# Shaping a minibinder for a Microbispora NTF2 family protein

The target is a nuclear transport factor 2 (NTF2) family protein from Microbispora, and the sequence used here may be just one domain of it.

Target sequence: MIRRHLASLLAVAVCTQMLASCTRTEPPTSPEAGQAERRGQALVAVVQCFVDHNVLARSEAESHSWFKNGKVQQTAALVDWASSHAETNFSGKTLQVWEDEATAGWPGWRCPL

The binding site is mostly helical, with a few loop residues alongside. The design that addresses it is a helical minibinder of 88 residues.

Starting binder: SREARKLKRKLFLAIALTSYEEAAELMGLIFSELTKKLEKMPNISDEVVRKAVEIARKIGAARSKEDLYRIANEIAELYREALREAAQ

Predicted complex (target, then binder):
């Protein structure tokens, strides 16, 4: 019966613990953290590049909460959008390929459009 | 597996792109969705279930983004293990 209640038990425990986790955070120090930050910054630059060059229509970008005042915002909404569009083609490459290439060249990568 | 790599990427981006508080909340939501998938998978071992319970406790005990990155690795490994068991 534990298996039938797994999601319920985990949802309750996570919610309770998330409330208790409102404490000051430490700066990132691991190689994996640095790599993830590089990938995050590269993704933002790629999506900004798409909007700036009309690869992603500005009106479509403006419909999203992660795009404000002409700039891509670092939010959970951007993460969800990028995850759901990983295989979407933008100017001949998928978003995943764009992200991988920008990460590999970060911080030196520049929008090639 | 491909699914486990996609999950790890999503978790790592969530941590990198948001504040600690937002990242912890998002990890909890993503992990909650994963556990719903695990409950529907046939032949999931008691070991996978115990690891899932332990991961939930770790999410609640996290104090830093470094904690969250370590937990994200554990979540991806759990999913890979669960997928491997379901394929047997």
């Amino acid at each position: 019966m534990i298996r039938r209640h797994l999601a319920s038990l985990l949802a309750v425990a996570v919610c309770t613990q998330m409330l208790a986790s409102c404490t000051r955070t430490e700066p990132p120090t691991s190689p994996e953290a640095g790599q993830a930050e590089r990938r995050g910054q590269a993704l933002v630059a790629v999506v900004q590049c798409f909007v700036d060059h009309n690869v992603l229509a500005r009106s479509e970008a403006e419909s999203h909460s992660w795009f404000k005042n002409g700039k891509v915002q670092q939010t959970a909404a951007l993460v969800d959008w990028a995850s759901s569009h990983a295989e979407t083609n933008f100017s001949g490459k998928t978003l995943q390929v764009w992200e991988d290439e920008a990460t590999a060249g970060w911080p030196g990568w520049r929008c090639p459009l | 597996s491909r699914e486990a790599r996609k999950l790890k990427r999503k978790l790592f981006l969530a941590i990198a792109l948001t504040s600690y508080e937002e990242a912890a909340e998002l990890m909890g939501l993503i992990f909650s969705e994963l556990t719903k998938k695990l409950e529907k998978m046939p032949n999931i071992s008691d070991e996978v279930v115990r690891k899932a319970v332990e991961i939930a406790r770790k999410i609640g005990a996290a104090r830093s983004k470094e904690d969250l990155y370590r937990i994200a690795n554990e979540i991806a490994e759990l999913y890979r293990e669960a997928l491997r068991e379901a394929a047997q």

Nothing here is measured in a laboratory: all structures and all effects on binding are a model's predictions.

On the target, the site combines small or nonpolar residues (A33, A36, G40, L43, A76, V79) with charged ones (E32, E37, R39, D80, E99, D100). Binder helix 1 lies across it, presenting R9, K10, F12, L13, A16 and L17. Binder helix 4 meets the target between P28 and A36, while helices 2 and 3 touch the target's N-terminal stretch around L6 and L10.

Each round mutates the parent, meaning the best design so far, and is judged against it.

## Helix 2, helix 4 and the end of helix 1

Round 1 makes the mutation G28Q in binder helix 2, and predicted binding is stronger. The glycine only grazes target V14, and the glutamine does the same, so contacts do not explain the gain. Glutamine suits a helix better than flexible glycine does and may steady the binder's fold. G28Q is carried forward.

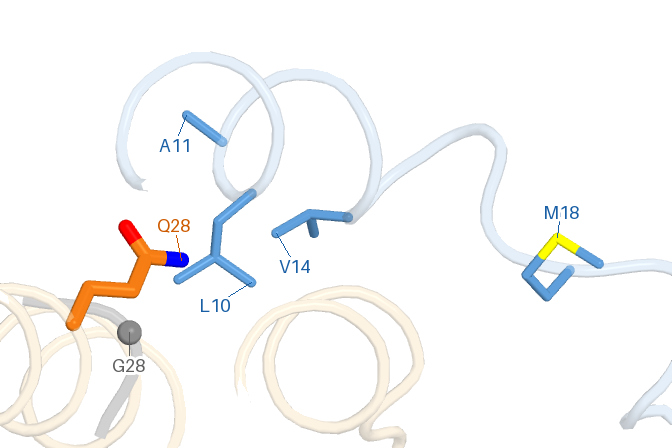
G28Q near target L10, A11, V14 and M18, with the old side chain in gray, the new one in orange and target residues in blue. In every panel, a dashed line is a polar contact in that particular model; a bond that most other predictions lack is treated as absent in the text.

Round 2 pairs T18I with K40E, which is predicted to impair binding severely. In the parent, T18 sits in the loop after helix 1 and rests on target T75 and A76, while K40 in helix 2 has no lasting contact. The variant cannot be placed reliably on the target. Either the lost threonine hydroxyl or the charge reversal could be responsible, and neither mutation is kept.

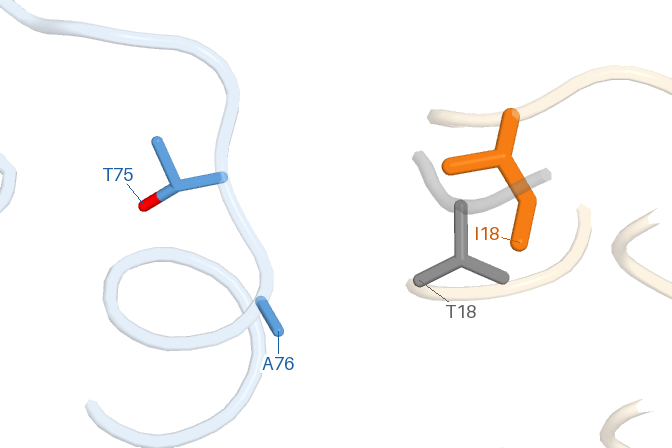
T18I beside target T75 and A76.

With K65E and Y69F, both in helix 4, round 3 gives far weaker predicted binding. Binder Y69 lies against target A33 and A36 and hydrogen-bonds to target E37, which binder K65 just brushes. The variant has no dependable bound position. Phenylalanine lacks the hydroxyl for that bond, and glutamate brings negative charge near E37, so both are plausible causes. The parent stays.

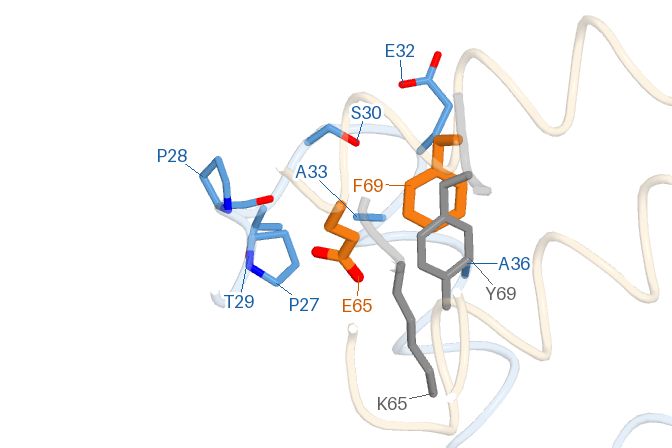
Y69F and K65E, with target residues including T29, E32, A33 and A36.

Round 4 combines L17M in helix 1 with K65R, and predicted binding is weaker. Binder L17 fits against target G40, Q74 and V79. Methionine keeps these and also reaches target L43 and L78, while arginine at 65 finds no steady partner. Elsewhere, binder R9 gains a salt bridge to target D100, but binder L13 leaves target L43 and binder L26 leaves target A76. A longer side chain may gain contacts at its neighbors' expense, though the two mutations cannot be separated here. Both are dropped.

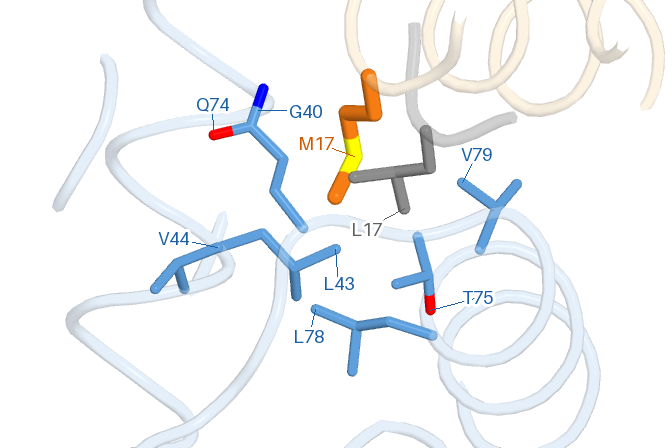
L17M among target G40, L43, Q74, L78 and V79.

## The patch around target R39, and binder helix 4

Round 5 tries R9H in helix 1, which is predicted to weaken binding greatly. Binder R9 lies along target Q96 and hydrogen-bonds to it, despite the like charge of target R39 nearby. With histidine, no convincing complex emerges. Acidic target E99 and D100 also border this patch, so a shorter, mostly neutral side chain probably gives up useful reach and charge, whatever repulsion it relieves.

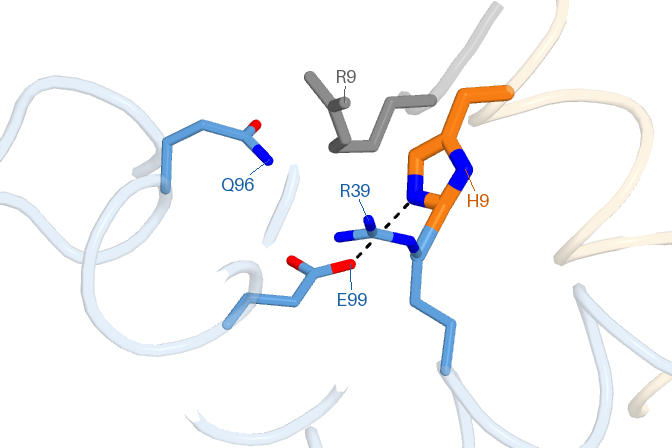
R9H beside target R39, Q96 and E99.

R9K and L13V come together in round 6, and predicted binding is again far weaker. In the parent, R9 bonds to target Q96, and L13, a helical turn away, nestles against target R39, L43 and V79. The variant's placement is too uncertain to show new contacts. Lysine keeps the charge but lacks arginine's broad hydrogen-bonding group, and valine is shorter than leucine and less suited to a helix. Either could account for the loss.

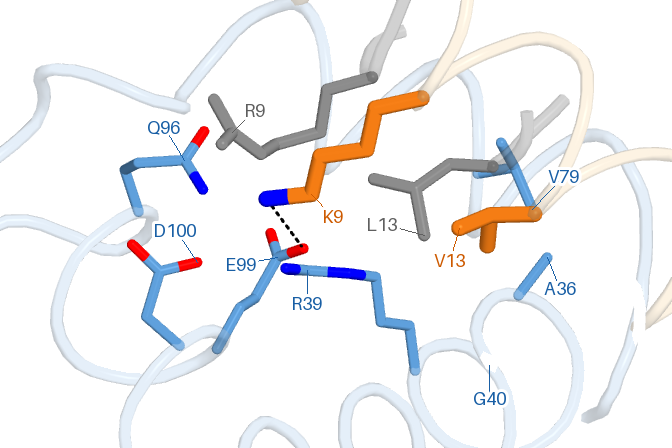
R9K and L13V, with target residues including R39, V79, Q96, E99 and D100.

In round 7, D67E in helix 4 is predicted to impair binding sharply. Binder D67 has no persistent contact with the target, yet lengthening it by one methylene group leaves the binder without a reliable docking position. The contacts offer no explanation, and aspartate is retained.

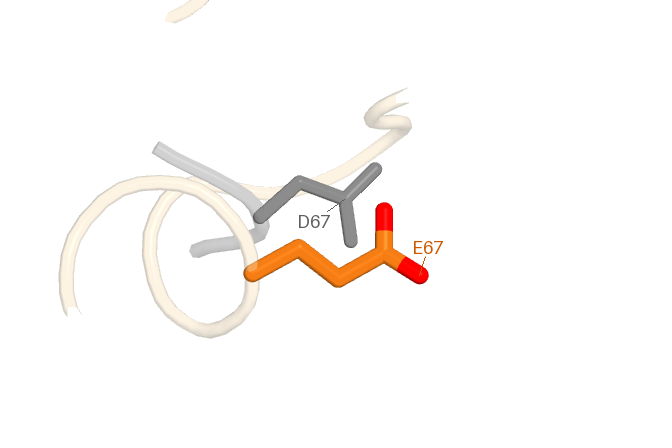
D67E, with no target residue close enough to draw.

Round 8 introduces L13E, and predicted binding falls steeply. The leucine's fit against target R39, L43 and V79 gives way to an uncertain complex. Glutamate could in principle pair with R39, but it would also bring a charge against nonpolar L43 and V79. The cost of stripping water from that charge may outweigh any salt bridge. The parent still carries only G28Q.

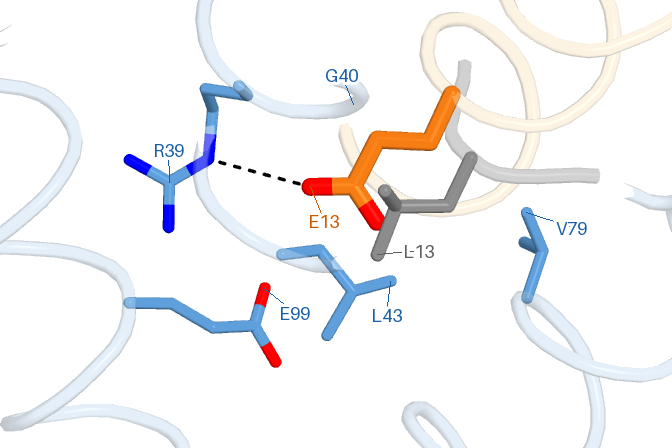
L13E among target R39, G40, L43, V79 and E99.

## Helix 2, the leucines of helix 1 and the loop between

Round 9 makes Y20W and F31L in helix 2, a pair predicted to improve binding. Neither tyrosine nor tryptophan at 20 holds a contact with the target. F31 has no steady contact in this parent either, whereas L31 settles against target L10. Meanwhile, binder K6 loses a salt bridge to target E87, and binder R9 loses its hydrogen bond to target Q96. The gain might come from the leucine contact or from better packing within the binder, and neither mutation can take sole credit. Both enter the parent.

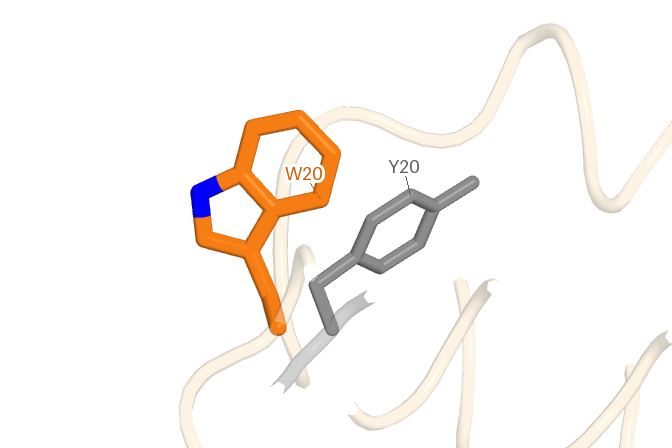
Y20W, with no target residue near enough to be shown.

L13M, in round 10, makes predicted binding much weaker. In this parent L13 leans on target R39 and L43, and with methionine the binder has no trustworthy placement. Because methionine is also nonpolar, hydrophobicity alone seems insufficient. Together with the glutamate and the paired valine variants, this suggests that the site favors leucine's particular length and branching.

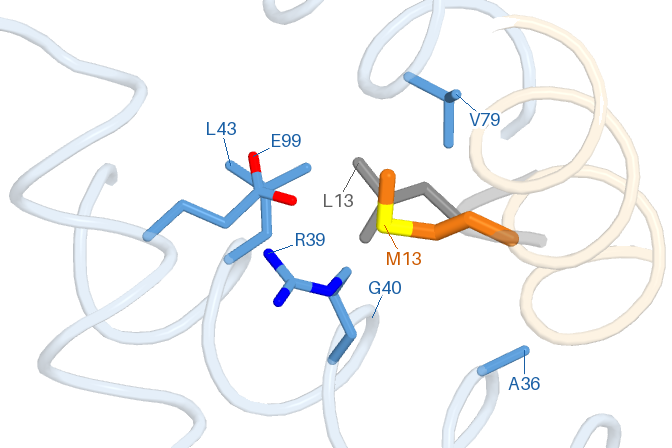
L13M with target A36, R39, G40, L43 and V79.

Round 11 places M27K in helix 2 and is predicted to impair binding heavily. Methionine has no regular partner on the target, while lysine lies against target M18. Binder L31 and L34 pick up target V14 and L10, respectively. At the main site, however, binder L13, T18 and L26 lose their respective contacts with target L43, T75 and A76, and binder E33 comes near the like charge of target D80. Extra contact with the target's N-terminal stretch appears to be a poor exchange for these, and M27 stays.

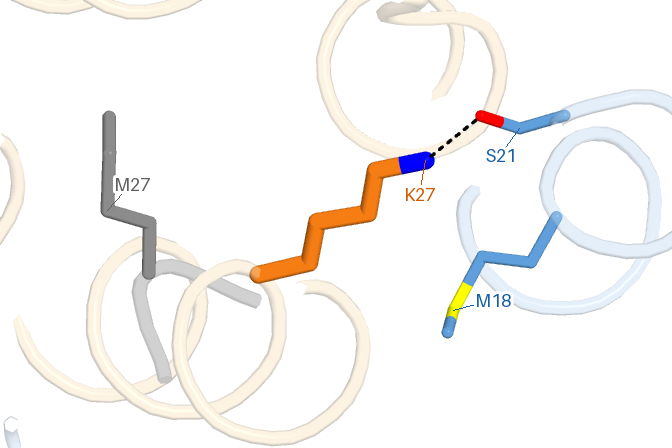
M27K near target M18 and S21.

Predicted binding is also far weaker with T18W in round 12. The parent's threonine touches target T75, but the tryptophan variant cannot be positioned with confidence. The earlier T18I variant, though it carried a second mutation, points the same way: this loop position may need a small, polar side chain.

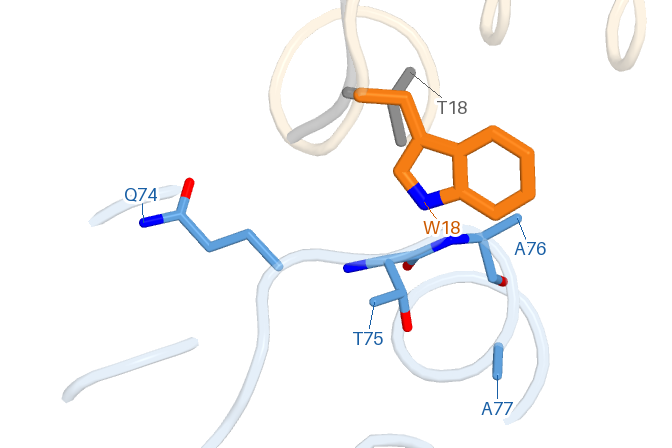
T18W laid onto the parent's pose, beside target Q74, T75, A76 and A77.

Round 13 tests L17Q, with a large loss in predicted binding. Binder L17 covers target G40, Q74 and V79, and the glutamine variant yields no clear binding arrangement. Glycine leaves a hollow on a helix surface that leucine can fill, whereas an amide buried there would probably lack hydrogen-bond partners. That fits the milder loss in the variant containing nonpolar L17M. The parent is unchanged.

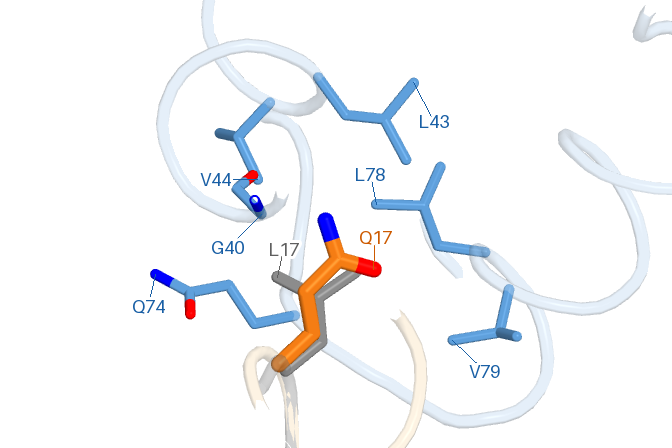
L17Q overlaid on the parent's pose, among target G40, L43, Q74, L78 and V79.

## Along the edges of helix 1

Round 14 brings A14Y, and predicted binding is stronger. Alanine scarcely reaches target V79. Tyrosine spreads over target A76, V79 and D80 and hydrogen-bonds to D80. The binder also shifts: its T18 gains target A76, while its A16, L31 and T35 lose target A36, L10 and L6, respectively. Covering this largely unused surface seems to be worth more than the contacts surrendered. A14Y joins the parent.

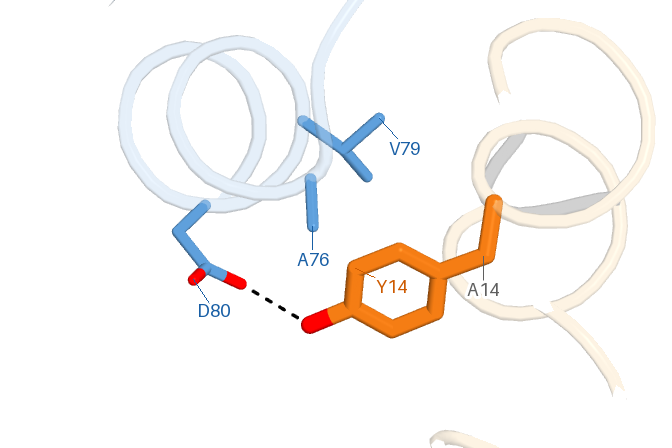
A14Y against target A76, V79 and D80.

A16S, in round 15, leaves predicted binding about the same. Alanine and serine both sit against target E37, and serine adds a hydrogen bond to the backbone of target A36. A hydroxyl must give up bonds to water to form one at an interface, which may explain the lack of net benefit. The parent keeps alanine.

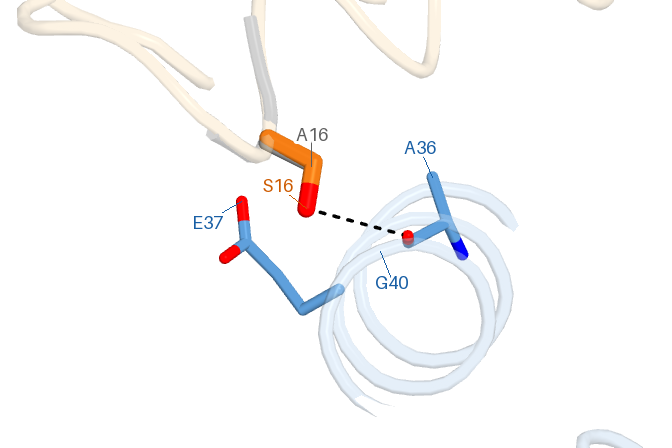
A16S beside target A36, E37 and G40.

Round 16 makes R2F at the start of helix 1, with no appreciable change in predicted binding. Arginine only skims target E87, and phenylalanine has no stable contact. The binder shifts, and its T35 comes to rest on target L10. Position 2 appears to contribute little, and the mutation is not adopted.

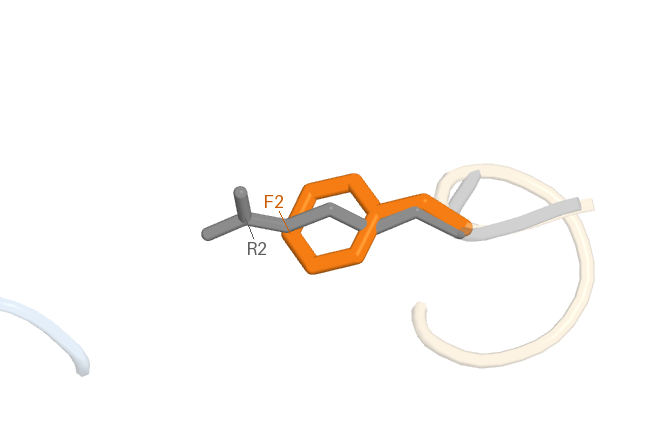
R2F, with the old binder laid onto the new pose and no target residue close enough to draw.

Round 17 couples Y14L with I44P, and predicted binding is essentially level with the parent's. Leucine at 14 still covers target A76 and V79 but loses both the packing and the hydrogen bond with target D80. Binder position 44, in a loop, has no sustained target contact as isoleucine or proline. Unless the proline compensates for a loss, this suggests that bulk over A76 and V79 matters more than the bond to D80. Neither mutation is carried forward.

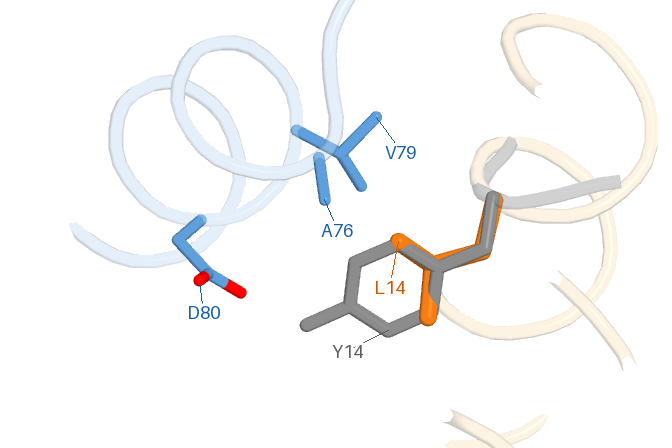
Y14L against target A76, V79 and D80.

## The interface as a whole

The best design is the one from round 14, carrying A14Y, Y20W, G28Q and F31L. Its predicted binding is far stronger than that of the starting binder, and its interface is modelled with confidence.

Final binder: SREARKLKRKLFLYIALTSWEEAAELMQLILSELTKKLEKMPNISDEVVRKAVEIARKIGAARSKEDLYRIANEIAELYREALREAAQ

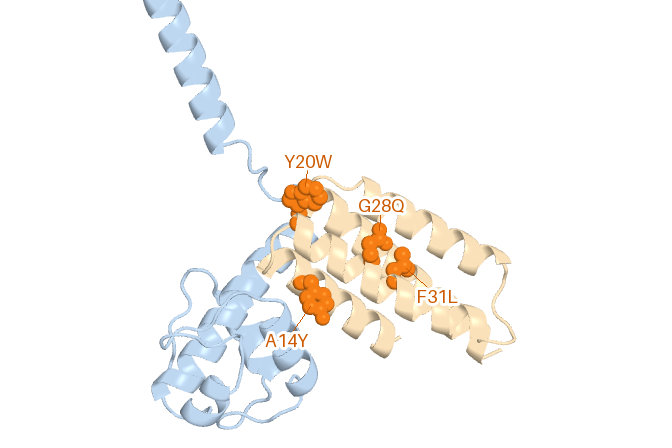
The whole final complex, with the target in pale blue, the binder in pale orange and the side chains that differ from the start as orange spheres.

The predictions favor a binder whose helix 1 lays closely fitted nonpolar side chains over target G40, L43, A76 and V79. That means leucine at binder positions 13 and 17, and something larger than alanine at 14, where tyrosine serves and leucine appears to as well. On either side they favor threonine at 18, against target T75 and A76, and arginine at 9, which in the final model lies along target R39 and Q96 and forms salt bridges to target E99 and D100.

Other modelled contacts complete the interface, although no round isolates their value. Binder F12 and Y69 cover the target's surface around A36, and Y69 hydrogen-bonds to target E37. Binder K8 and N73 engage target E32, and binder E66 bonds to target T29. Away from these contacts, the predictions favor glutamine over glycine at binder position 28, along with the W20 and L31 pair.

By the same predictions, the changes to avoid are glutamate or methionine at 13, a polar amide at 17, bulk at 18 and replacement of the arginine at 9. Positions without steady target contact also call for care, as M27K and D67E show. Above all, this target is predicted to reward filling the space beside the helix 1 leucines while preserving their fit.